Successive mutants of a nanobody against the ABC transporter ATP-binding protein YtrE

Target sequence, ABC transporter ATP-binding protein YtrE (possibly one domain of it): MALVEIRNLSKSFSKGGEVISPLNDVDLDIHQGDFVLLMGPSGTGKSTLLNLISGIDKPDQGTIVVDGVEVTKLSRGKLADWRAANLGYIFQTHNLIPVLTAYENVELPTLLLPLTSAERRRRVELALEAVGLSDRADHYPRQMSGGQEQRVGIARAIVAHPKVVVADEPTGSLDTKTSDQIQILLQRLNRELDITLVMVTHDSEASQIASRQMVLNEGKILESDSGHSNGTHSGQHVQLTGGQ

Starting nanobody (VHH) sequence, the first lead: QVQLQESGGGLVQPGGSLRLSCAASGFTFSDYAYGWFRQAPGKEREFVAASGWSAGRTNYADSVKGRFTISTDNAKNTVYLQMNSLNSGDTAVYYCAARGLLTFGEGRTSSYAYWGQGTQVTVSS

Backbone model:
């Protein structure tokens, strides 16, 4: 049973009098513990897919089911509740609140959960430890490097124990060395902690850390056979041939 | 107060089976991942099995892989270790342990914040 089931998903936009259809009748299954890499040139719909999975945007057609919950049918209020408990989001530009410390930034998603103060503190401390920032908990974003800020953003994305973490160009604003360190961290979260990750990027080196690699082309998803599985099982798919 | 209480140990013949249980209380069961460790007389405590972030993600020491199975029951706040095809090398005190879900190093004792008192398993003819 897939963790994320996407069926017949379509989304179009009107831009400058043109209709742009970044997703056209897309089917996709994502399994628990997958590290899915979605590649393609800028403007091909990668972020559109992440926004639909995360419930930030609504599809024109099709369904998204996450862990048995059809998120595409949820009302605005119920969808917000679902996101708070089930989804983590890693931004390209960190998106930290500058007047809050690292601890306070990571704490924010837990404020939406029914936790005691002690439980919340434990979650935040463990999330910061997982990204290697226990000694920076009281630092503000301006006191940290871009790589440290991104580690705070990753901790914030995982602190609520989400079912799915989505990442939109998570290393796109980083130099090569820092990008490699963040990619190693993401791989470790996936492989050692079994966190399900869906990452969009144009960085071909990310294929080395993902378990499944996909390309978005002309509104369709094509899965390549170059990914590495998290176990002895590996799969190969050519999803769009034959026009079924 | 946080407690882990093991049960189900005892004497068993070679080739036999036992199921260990570990009842957890004093915290939210689903916020933790669990492990089993064992310690034979005169030896260091060694890793046996661990659960992870999601149901079905498990890891095992090479010496028990294929013979032992860790599982959890959230409704009963209980961790299990099913031990099959037991041999004399499995004789030890078995400990249940809990760690936070975001803690690396599932095979290390230092990764676990809470421990049970242990239950003796003895394999002899």
């Amino acid at each position: 049973m897939a963790l994320v089931e996407i069926r017949n998903l379509s989304k179009s936009f009107s831009k400058g009098g043109e209709v742009i259809s970044p997703l056209n009748d897309v089917d996709l299954d994502i399994h628990q513990g997958d590290f899915v890499l979605l590649m393609g040139p800028s403007g091909t719909g990668k972020s559109t897919l992440l926004n639909l999975i995360s419930g930030i945007d609504k599809p024109d057609q099709g369904t998204i089911v996450v862990d048995g919950v059809e998120v595409t049918k949820l009302s605005r209020g119920k969808l917000a509740d679902w996101r708070a408990a089930n989804l983590g989001y890693i931004f390209q530009t960190h998106n930290l609140i500058p007047v809050l410390t690292a601890y306070e930034n990571v704490e924010l998603p837990t404020l939406l959960l029914p936790l005691t103060s002690a439980e919340r503190r434990r979650r935040v401390e463990l999330a910061l430890e997982a990204v290697g920032l226990s000694d920076r908990a009281d630092h503000y974003p301006r006191q940290m490097s871009g790589g440290q800020e991104q580690r705070v953003g990753i901790a914030r994305a995982i602190v609520a124990h989400p079912k799915v973490v989505v990442a939109d160009e998570p290393t796109g604003s980083l130099d090569t060395k820092t990008s490699d360190q963040i990619q190693i961290l993401l791989q470790r979260l996936n492989r050692e902690l079994d966190i399900t990750l869906v990452m969009v990027t144009h960085d071909s080196e990310a294929s080395q850390i993902a378990s499944r690699q996909m390309v978005l082309n002309e509104g369709k998803i094509l899965e390549s056979d170059s990914g590495h599985s998290n176990g002895t099982h590996s799969g190969q798919h050519v999803q769009l041939t034959g026009g079924q | 107060q946080v407690q882990l209480q093991e049960s189900g140990g005892g004497l068993v013949q070679p080739g036999g089976s036992l199921r260990l249980s570990c009842a957890a209380s004093g915290f939210t069961f689903s916020d933790y991942a669990y492990g089993w460790f064992r310690q034979a007389p005169g030896k260091e405590r060694e890793f046996v099995a661990a659960s992870g972030w999601s149901a079905g993600r498990t890891n095992y020491a090479d010496s028990v892989k294929g013979r032992f199975t860790i599982s959890t029951d959230n409704a009963k706040n209980t961790v299990y270790l099913q031990m099959n095809s037991l041999n004399s090398g499995d004789t030890a005190v078995y400990y249940c342990a809990a760690r936070g879900l975001l803690t690396f190093g599932e095979g290390r004792t230092s990764s676990y914040a809470y421990w049970g008192q242990g239950t003796q398993v003895t394999v002899s003819s």

All structures and binding effects described here were computed, not measured, and any of them could be wrong.

1. The first mutant combined W53V in CDR2 with L101I and F104S in CDR3. In the starting design, Trp53 rested against the target's His161, Pro162, Asp194 and Ile195, Leu101 against His161, and Phe104 against Ala130, Arg188, Leu189, Glu192 and Leu193. The mutant was a poorer predicted binder, and the starting design remained the current lead. The modelled pose was different: Val53 met Asn95, Ile101 met Phe91, and Ser104 hydrogen-bonded to Gln92 and Asp168. A likely reason is that Val and Ser offered less nonpolar surface than Trp and Phe, though the three mutations cannot be separated.

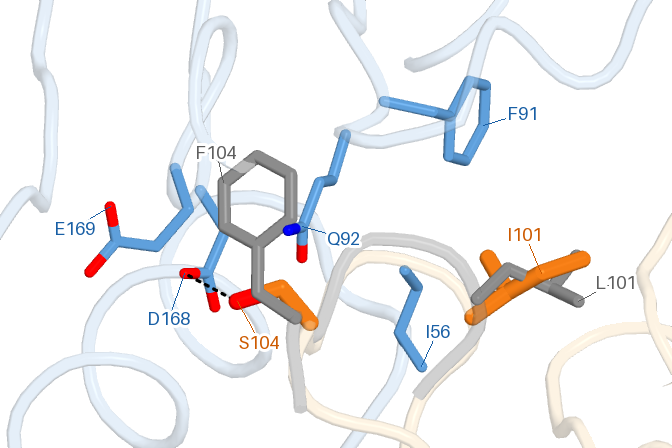
Close-up of F104S and L101I, with the old binder laid onto the new pose; the old side chains are gray, the new ones orange, and the target's Ile56, Phe91, Gln92, Asp168 and Glu169 blue. Throughout, dashed lines are the polar contacts of just the one model drawn; a bond that most other predictions lack is treated as absent in the text.

2. Next came D31N and Y32V in CDR1 with R57S in CDR2. In the current lead, Asp31 formed a salt bridge with the target's Arg123 but also lay near the like-charged Glu119. Tyr32 hydrogen-bonded to Arg122, while Arg57 formed a salt bridge with Asp194 and hydrogen-bonded to the backbone of Arg191. The predicted effect was strongly negative, and the lead was kept. No reliable pose was obtained, so the new contacts are unknown. Neither Asn nor Ser carries a charge, so both salt bridges were probably lost.

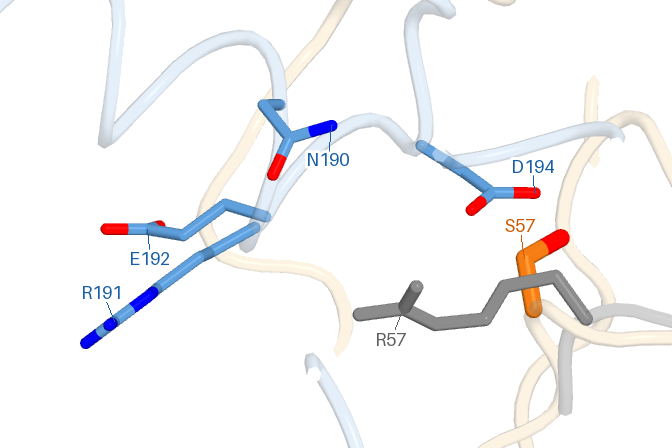
Close-up of R57S, with the mutant laid onto the earlier design's pose, showing the target's Asn190, Arg191, Glu192 and Asp194.

3. The third mutant carried W53L alone. Trp53, in CDR2, still covered the target's His161, Pro162, Asp194 and Ile195 in the current lead. With Leu there, the nanobody was a poorer predicted binder, and the lead did not change. Leu53 rested only on Leu193. The smaller side chain, without an aromatic ring, probably could not replace the broad contact made by Trp.

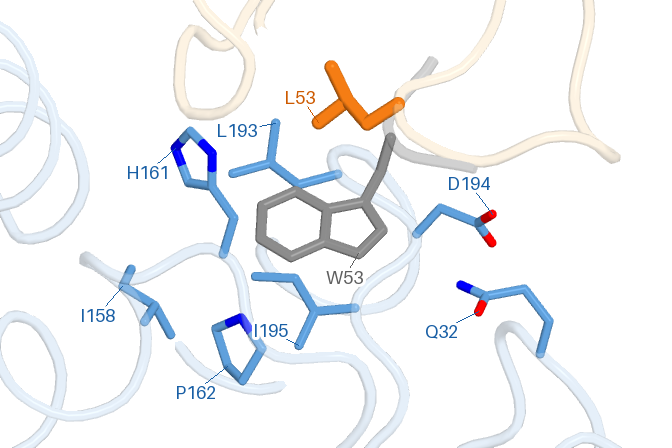
Close-up of W53L, showing the target's Gln32, Ile158, His161, Pro162, Leu193, Asp194 and Ile195.

4. R57T in CDR2 was then joined by G100Q and F104P in CDR3. Arg57 held the salt bridge with the target's Asp194, Gly100 made only marginal contact with Leu126, and Phe104 lay against Ala130, Arg188, Leu189, Glu192 and Leu193. This was a far poorer predicted binder than the current lead, which was retained. The model could not place it with confidence. Uncharged Thr could not have kept the salt bridge, and Pro lacks the aromatic ring of Phe; either loss may have contributed.

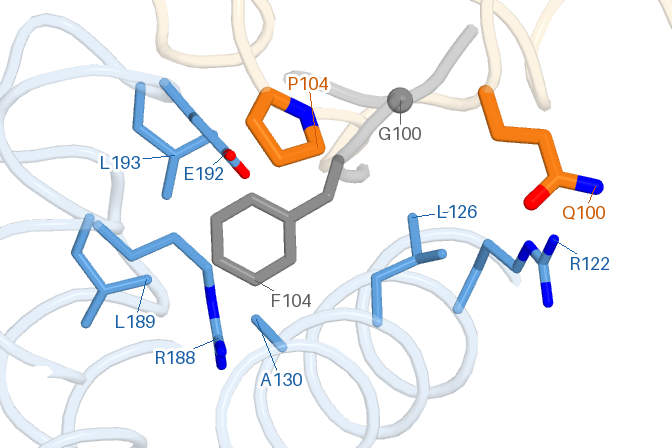
Close-up of F104P and G100Q, showing the target's Arg122, Leu126, Ala130, Arg188, Leu189, Glu192 and Leu193.

5. The fifth mutant held R57K in CDR2 and L102I and F104V in CDR3. Arg57 and Phe104 had the contacts just described, and Leu102 sat against the target's Leu126, Ala127, Ile158 and His161. Again the predicted effect was strongly negative, leaving the lead in place. The new contacts could not be modelled reliably. Lys keeps the positive charge of Arg, so loss of charge is not the explanation; the smaller, non-aromatic Val104 is a possible one, but the mutations were not tested apart.

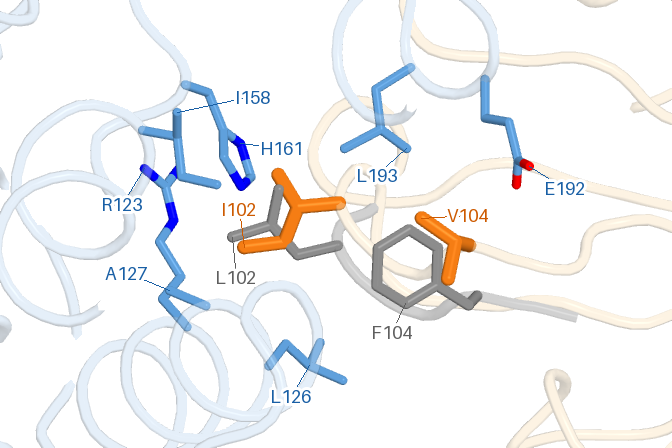
Close-up of L102I and F104V, showing the target's Arg123, Leu126, Ala127, Ile158, His161, Glu192 and Leu193.

6. W53H in CDR2 was combined with T103L and G105N in CDR3. Trp53 made its wide contact around the target's His161 and Asp194, whereas Thr103 only grazed Leu126 and Leu193, and Gly105 only grazed Glu192. The result was a far poorer predicted binder, and the current lead stood. Its pose was too uncertain to read. His is smaller and more polar than Trp, which may have weakened the contact at position 53, but the other two mutations could also have mattered.

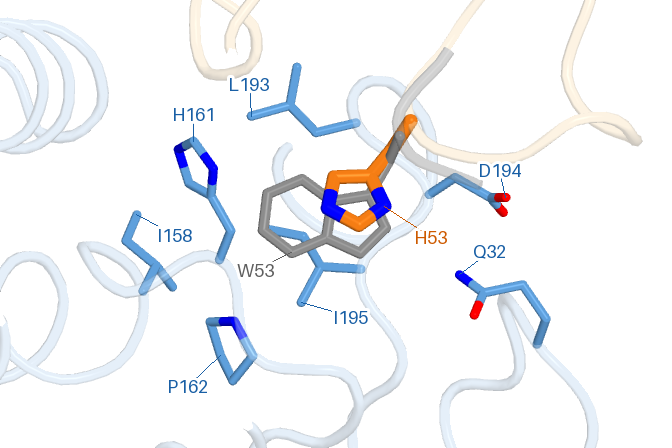
Close-up of W53H, showing the target's Gln32, Ile158, His161, Pro162, Leu193, Asp194 and Ile195.

7. The seventh mutant changed all three CDRs, with D31Q, W53S and L102I. Asp31 paired with the target's Arg123, Trp53 covered His161, Pro162, Asp194 and Ile195, and Leu102 rested on Leu126, Ala127, Ile158 and His161. It was predicted to bind far more weakly than the current lead, which was kept. No trustworthy pose emerged. Gln cannot form the salt bridge of Asp, and Ser is small and polar where Trp was large and aromatic; the share of each is unknown.

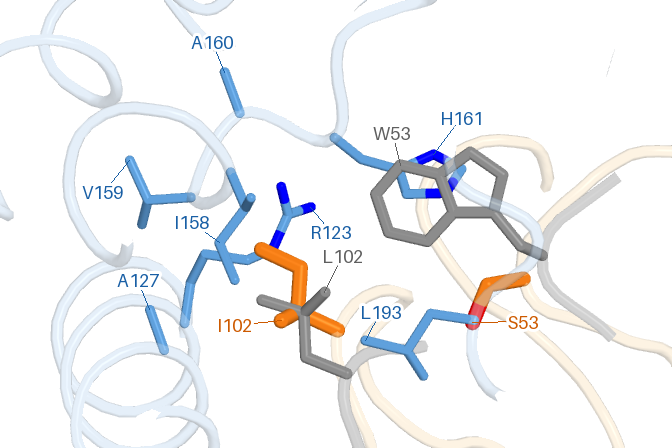
Close-up of L102I and W53S, showing the target's Arg123, Ala127, Ile158, Val159, Ala160, His161 and Leu193.

8. W53L returned, this time with G100Y and T103V in CDR3. As before, Trp53 lay on the target's His161, Pro162, Asp194 and Ile195, Gly100 had slight contact with Leu126, and Thr103 had slight contact with Leu126 and Leu193. This mutant was a better predicted binder and became the current lead. Tyr100 hydrogen-bonded to Arg122 and rested on Arg122 and Leu126, and Val103 also met Leu126. Leu53 touched Gln32 and Asp194, with a backbone hydrogen bond to Asp194. Arg57 gained hydrogen bonds to the backbones of Gly33 and Asn190, while Thr28 and Tyr32 lost theirs to Glu119 and Arg122. Since W53L alone had been unfavorable, the gain probably depended on its partners, most plausibly through the new Tyr100 contacts.

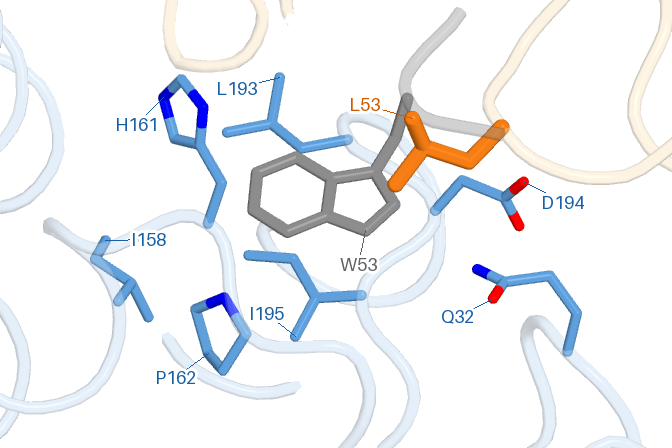
Close-up of W53L, showing the target's Gln32, Ile158, His161, Pro162, Leu193, Asp194 and Ile195.

9. F104P was tested alone in the new lead. Phe104, in CDR3, rested against the target's Ala130, Arg188, Leu189, Glu192 and Leu193. The predicted effect was strongly negative, and the lead was unchanged. The pose could not be modelled with confidence, but here the loss belonged to a single mutation. Pro is smaller and has no aromatic ring, so it probably could not fill the place of Phe.

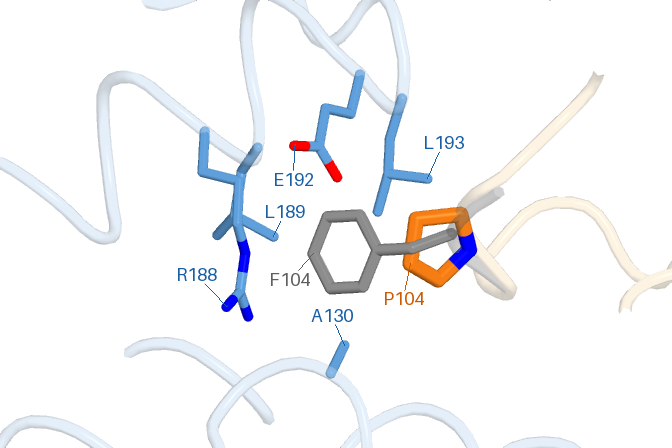
Close-up of F104P, showing the target's Ala130, Arg188, Leu189, Glu192 and Leu193.

10. S54L in CDR2 was paired with Y100E and V103G in CDR3. Ser54 touched the target's Gln32 and hydrogen-bonded to Asp194 through both side chain and backbone; Tyr100 contacted Arg122 and Leu126, and Val103 met Leu126. A far poorer predicted binder resulted, so the current lead was retained. The new contacts remained unresolved. Leu cannot make the side-chain hydrogen bond of Ser, and Glu lacks the aromatic ring of Tyr, although its charge should suit Arg122.

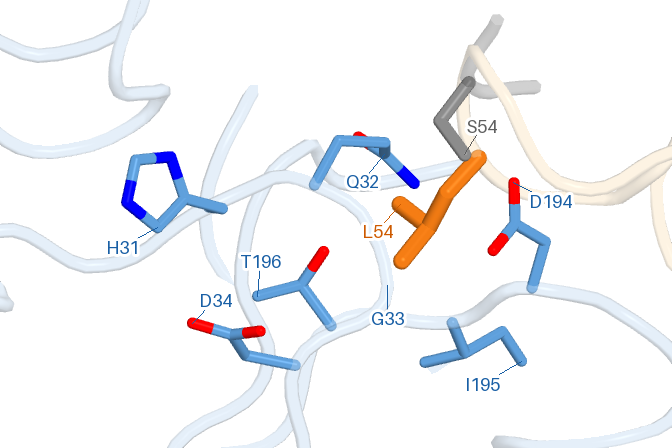
Close-up of S54L, with the mutant laid onto the earlier design's pose, showing the target's His31, Gln32, Gly33, Asp34, Asp194, Ile195 and Thr196.

11. The next mutant had L53V in CDR2 and Y100F and L102A in CDR3. Leu53 contacted the target's Gln32 and Asp194, Tyr100 hydrogen-bonded to Arg122, and Leu102 rested on Leu126, Ala127, Ile158 and His161. It was a far poorer predicted binder, and the lead held. No dependable pose was available. Each replacement gave something up: Val and Ala are smaller than Leu, and Phe lacks the hydroxyl of Tyr. Which loss dominated cannot be told.

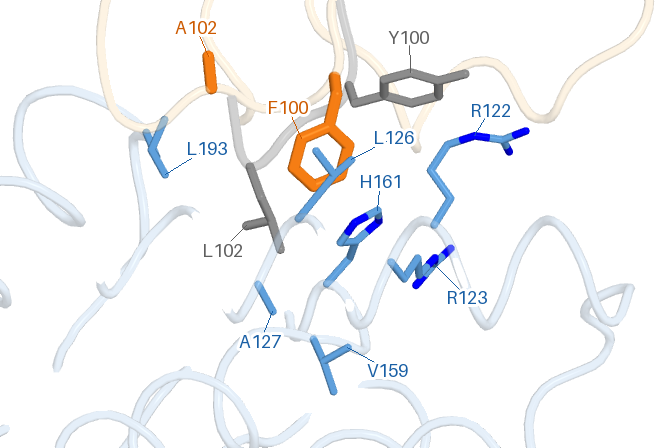
Close-up of L102A and Y100F, with the mutant laid onto the earlier design's pose, showing the target's Arg122, Arg123, Leu126, Ala127, Val159, His161 and Leu193.

12. D31N was then made alone. In the current lead, Asp31 of CDR1 formed a salt bridge with the target's Arg123 and both touched and hydrogen-bonded to His161. The predicted effect was strongly negative, and the mutation was not carried forward. The pose shifted, Asn31 hydrogen-bonded to Arg122 instead, and Tyr100 lost its own hydrogen bond to Arg122. Asn is close to Asp in size but uncharged, so the missing salt bridge is the likely reason.

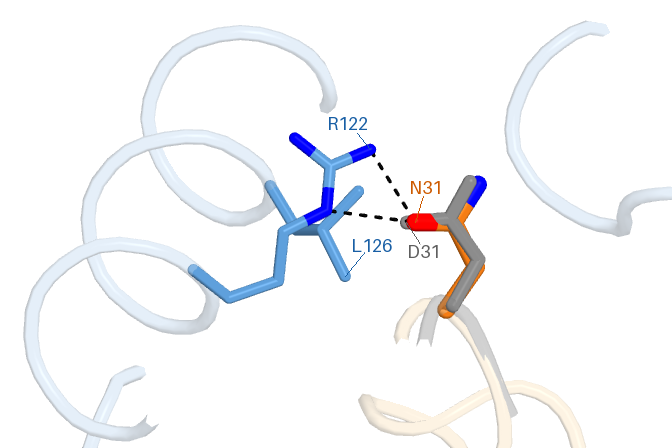
Close-up of D31N, with the old binder laid onto the new pose, showing the target's Arg122 and Leu126.

13. Y100M was another single mutation, in CDR3. Tyr100 hydrogen-bonded to the target's Arg122 and rested on Arg122 and Leu126. The mutant was a poorer predicted binder, though not drastically so, and the current lead remained. Met100 still lay against both residues, but the hydrogen bond was gone and the pose had shifted. The loss of the polar hydroxyl probably accounts for at least part of the effect.

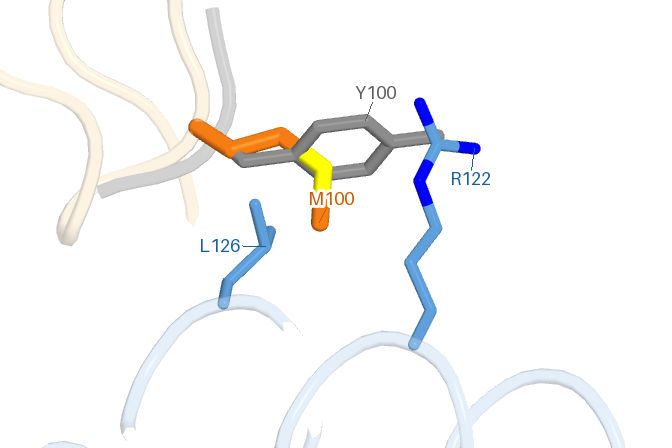
Close-up of Y100M, showing the target's Arg122 and Leu126.

14. G52A changed a CDR2 residue that had only slight contact with the target's Asp194. The predicted effect was positive, and this mutant became the current lead. Ala52 touched Asp194 no more than Gly52 had, and Leu53 even lost its side-chain contact with that residue. The listed contacts therefore do not explain the gain.

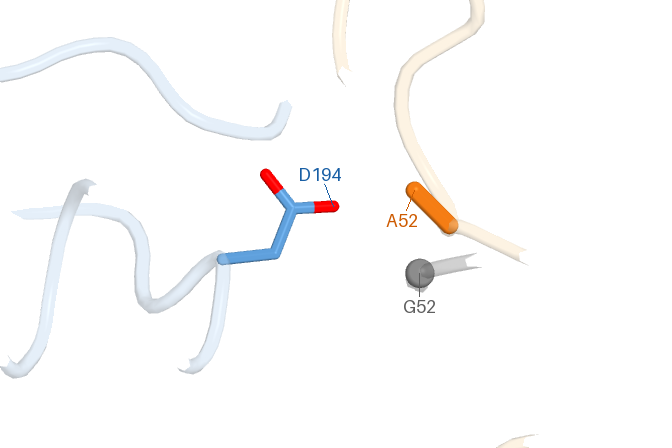
Close-up of G52A, showing the target's Asp194.

15. D31L in CDR1 was combined with R99K and L102I in CDR3. Asp31 bound the target's Arg123 and His161, Arg99 barely reached Leu193, and Leu102 rested on Leu126, Ala127, Ile158 and His161. The mutant was a far poorer predicted binder than the current lead, which stayed in place. Its pose was unreliable. Leu cannot form the salt bridge of Asp, which fits the earlier result for D31N, but the other mutations may have added to the loss.

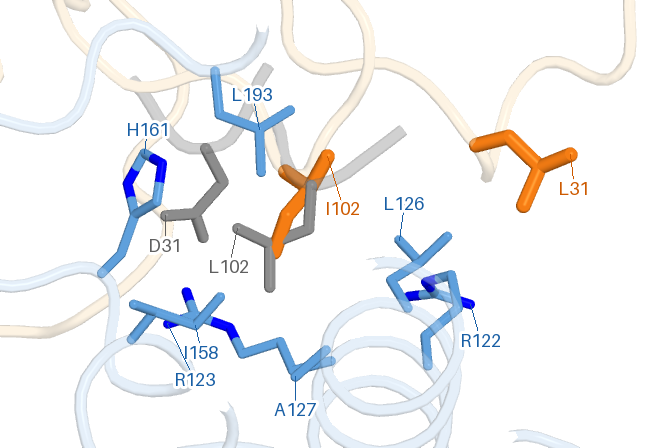
Close-up of L102I and D31L, showing the target's Arg122, Arg123, Leu126, Ala127, Ile158, His161 and Leu193.

16. D31N reappeared with S54N in CDR2 and Y100V in CDR3. Asp31 had its salt bridge with the target's Arg123, Ser54 its hydrogen bonds to Asp194, and Tyr100 its hydrogen bond to Arg122. The predicted effect was strongly negative, and the lead was kept. The model settled on no clear pose. Loss of the charge at position 31 probably contributed, as D31N had been harmful alone; the effects of S54N and Y100V remain unseparated.

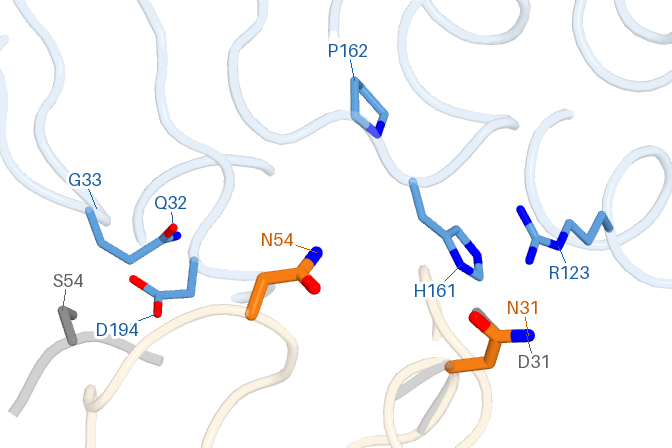
Close-up of S54N and D31N, with the mutant laid onto the earlier design's pose, showing the target's Gln32, Gly33, Arg123, His161, Pro162 and Asp194.

17. The last mutant carried L53F in CDR2 with L102P and V103E in CDR3. Leu53 touched the target's Gln32 and made a backbone hydrogen bond to Asp194, Leu102 rested on Leu126, Ala127, Ile158 and His161, and Val103 lightly met Leu126 and Leu193. It was a far poorer predicted binder and did not replace the lead. Its contacts could not be assigned. Glu103 would have placed a charge near two nonpolar leucines, a possible but unisolated cause.

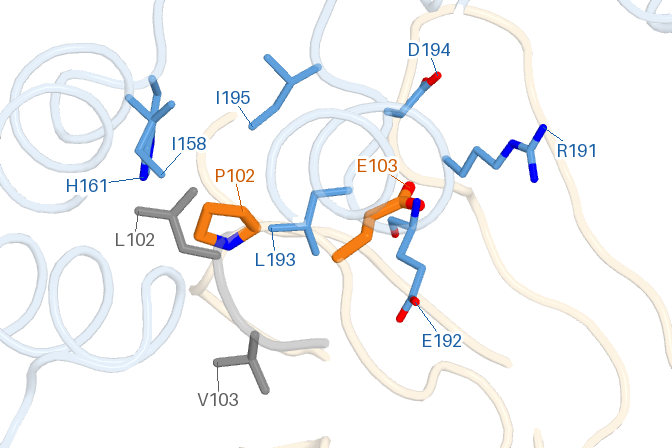
Close-up of L102P and V103E, with the mutant laid onto the earlier design's pose, showing the target's Ile158, His161, Arg191, Glu192, Leu193, Asp194 and Ile195.

The best predicted binder was thus the mutant from paragraph 14, which carried G52A, W53L, G100Y and T103V relative to the starting design.

Final nanobody sequence: QVQLQESGGGLVQPGGSLRLSCAASGFTFSDYAYGWFRQAPGKEREFVAASALSAGRTNYADSVKGRFTISTDNAKNTVYLQMNSLNSGDTAVYYCAARYLLVFGEGRTSSYAYWGQGTQVTVSS

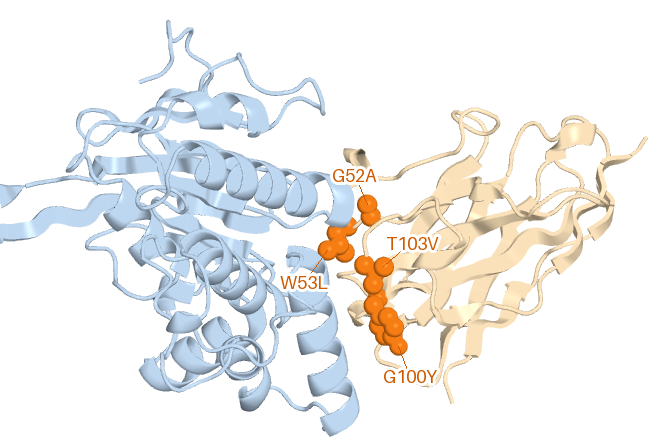
The whole final complex, with the target pale blue, the binder pale orange, and the side chains that differ from the start shown as orange spheres.

For this target, the predictions favor a nanobody that keeps an acidic Asp at position 31, facing Arg123 and His161, and a large aromatic Phe at 104, over Ala130, Leu189 and Leu193. Each was supported by a harmful single mutation. Tyr is favored at 100, where it combines nonpolar contact with a hydrogen bond to Arg122; Met kept only the contact. At 53, Leu was unfavorable alone but acceptable beside Tyr100 and Val103, so that position appears to depend on its neighbors. Ala is favored at 52, for reasons the contacts do not show. Arg57 and Ser54, which bind Asp194, and Leu102, which rests on Leu126, Ala127, Ile158 and His161, are best left alone, but more tentatively, because they were changed only in combinations. The predictions advise against removing the charge at 31, shrinking the side chain at 104, or changing several contact residues at once.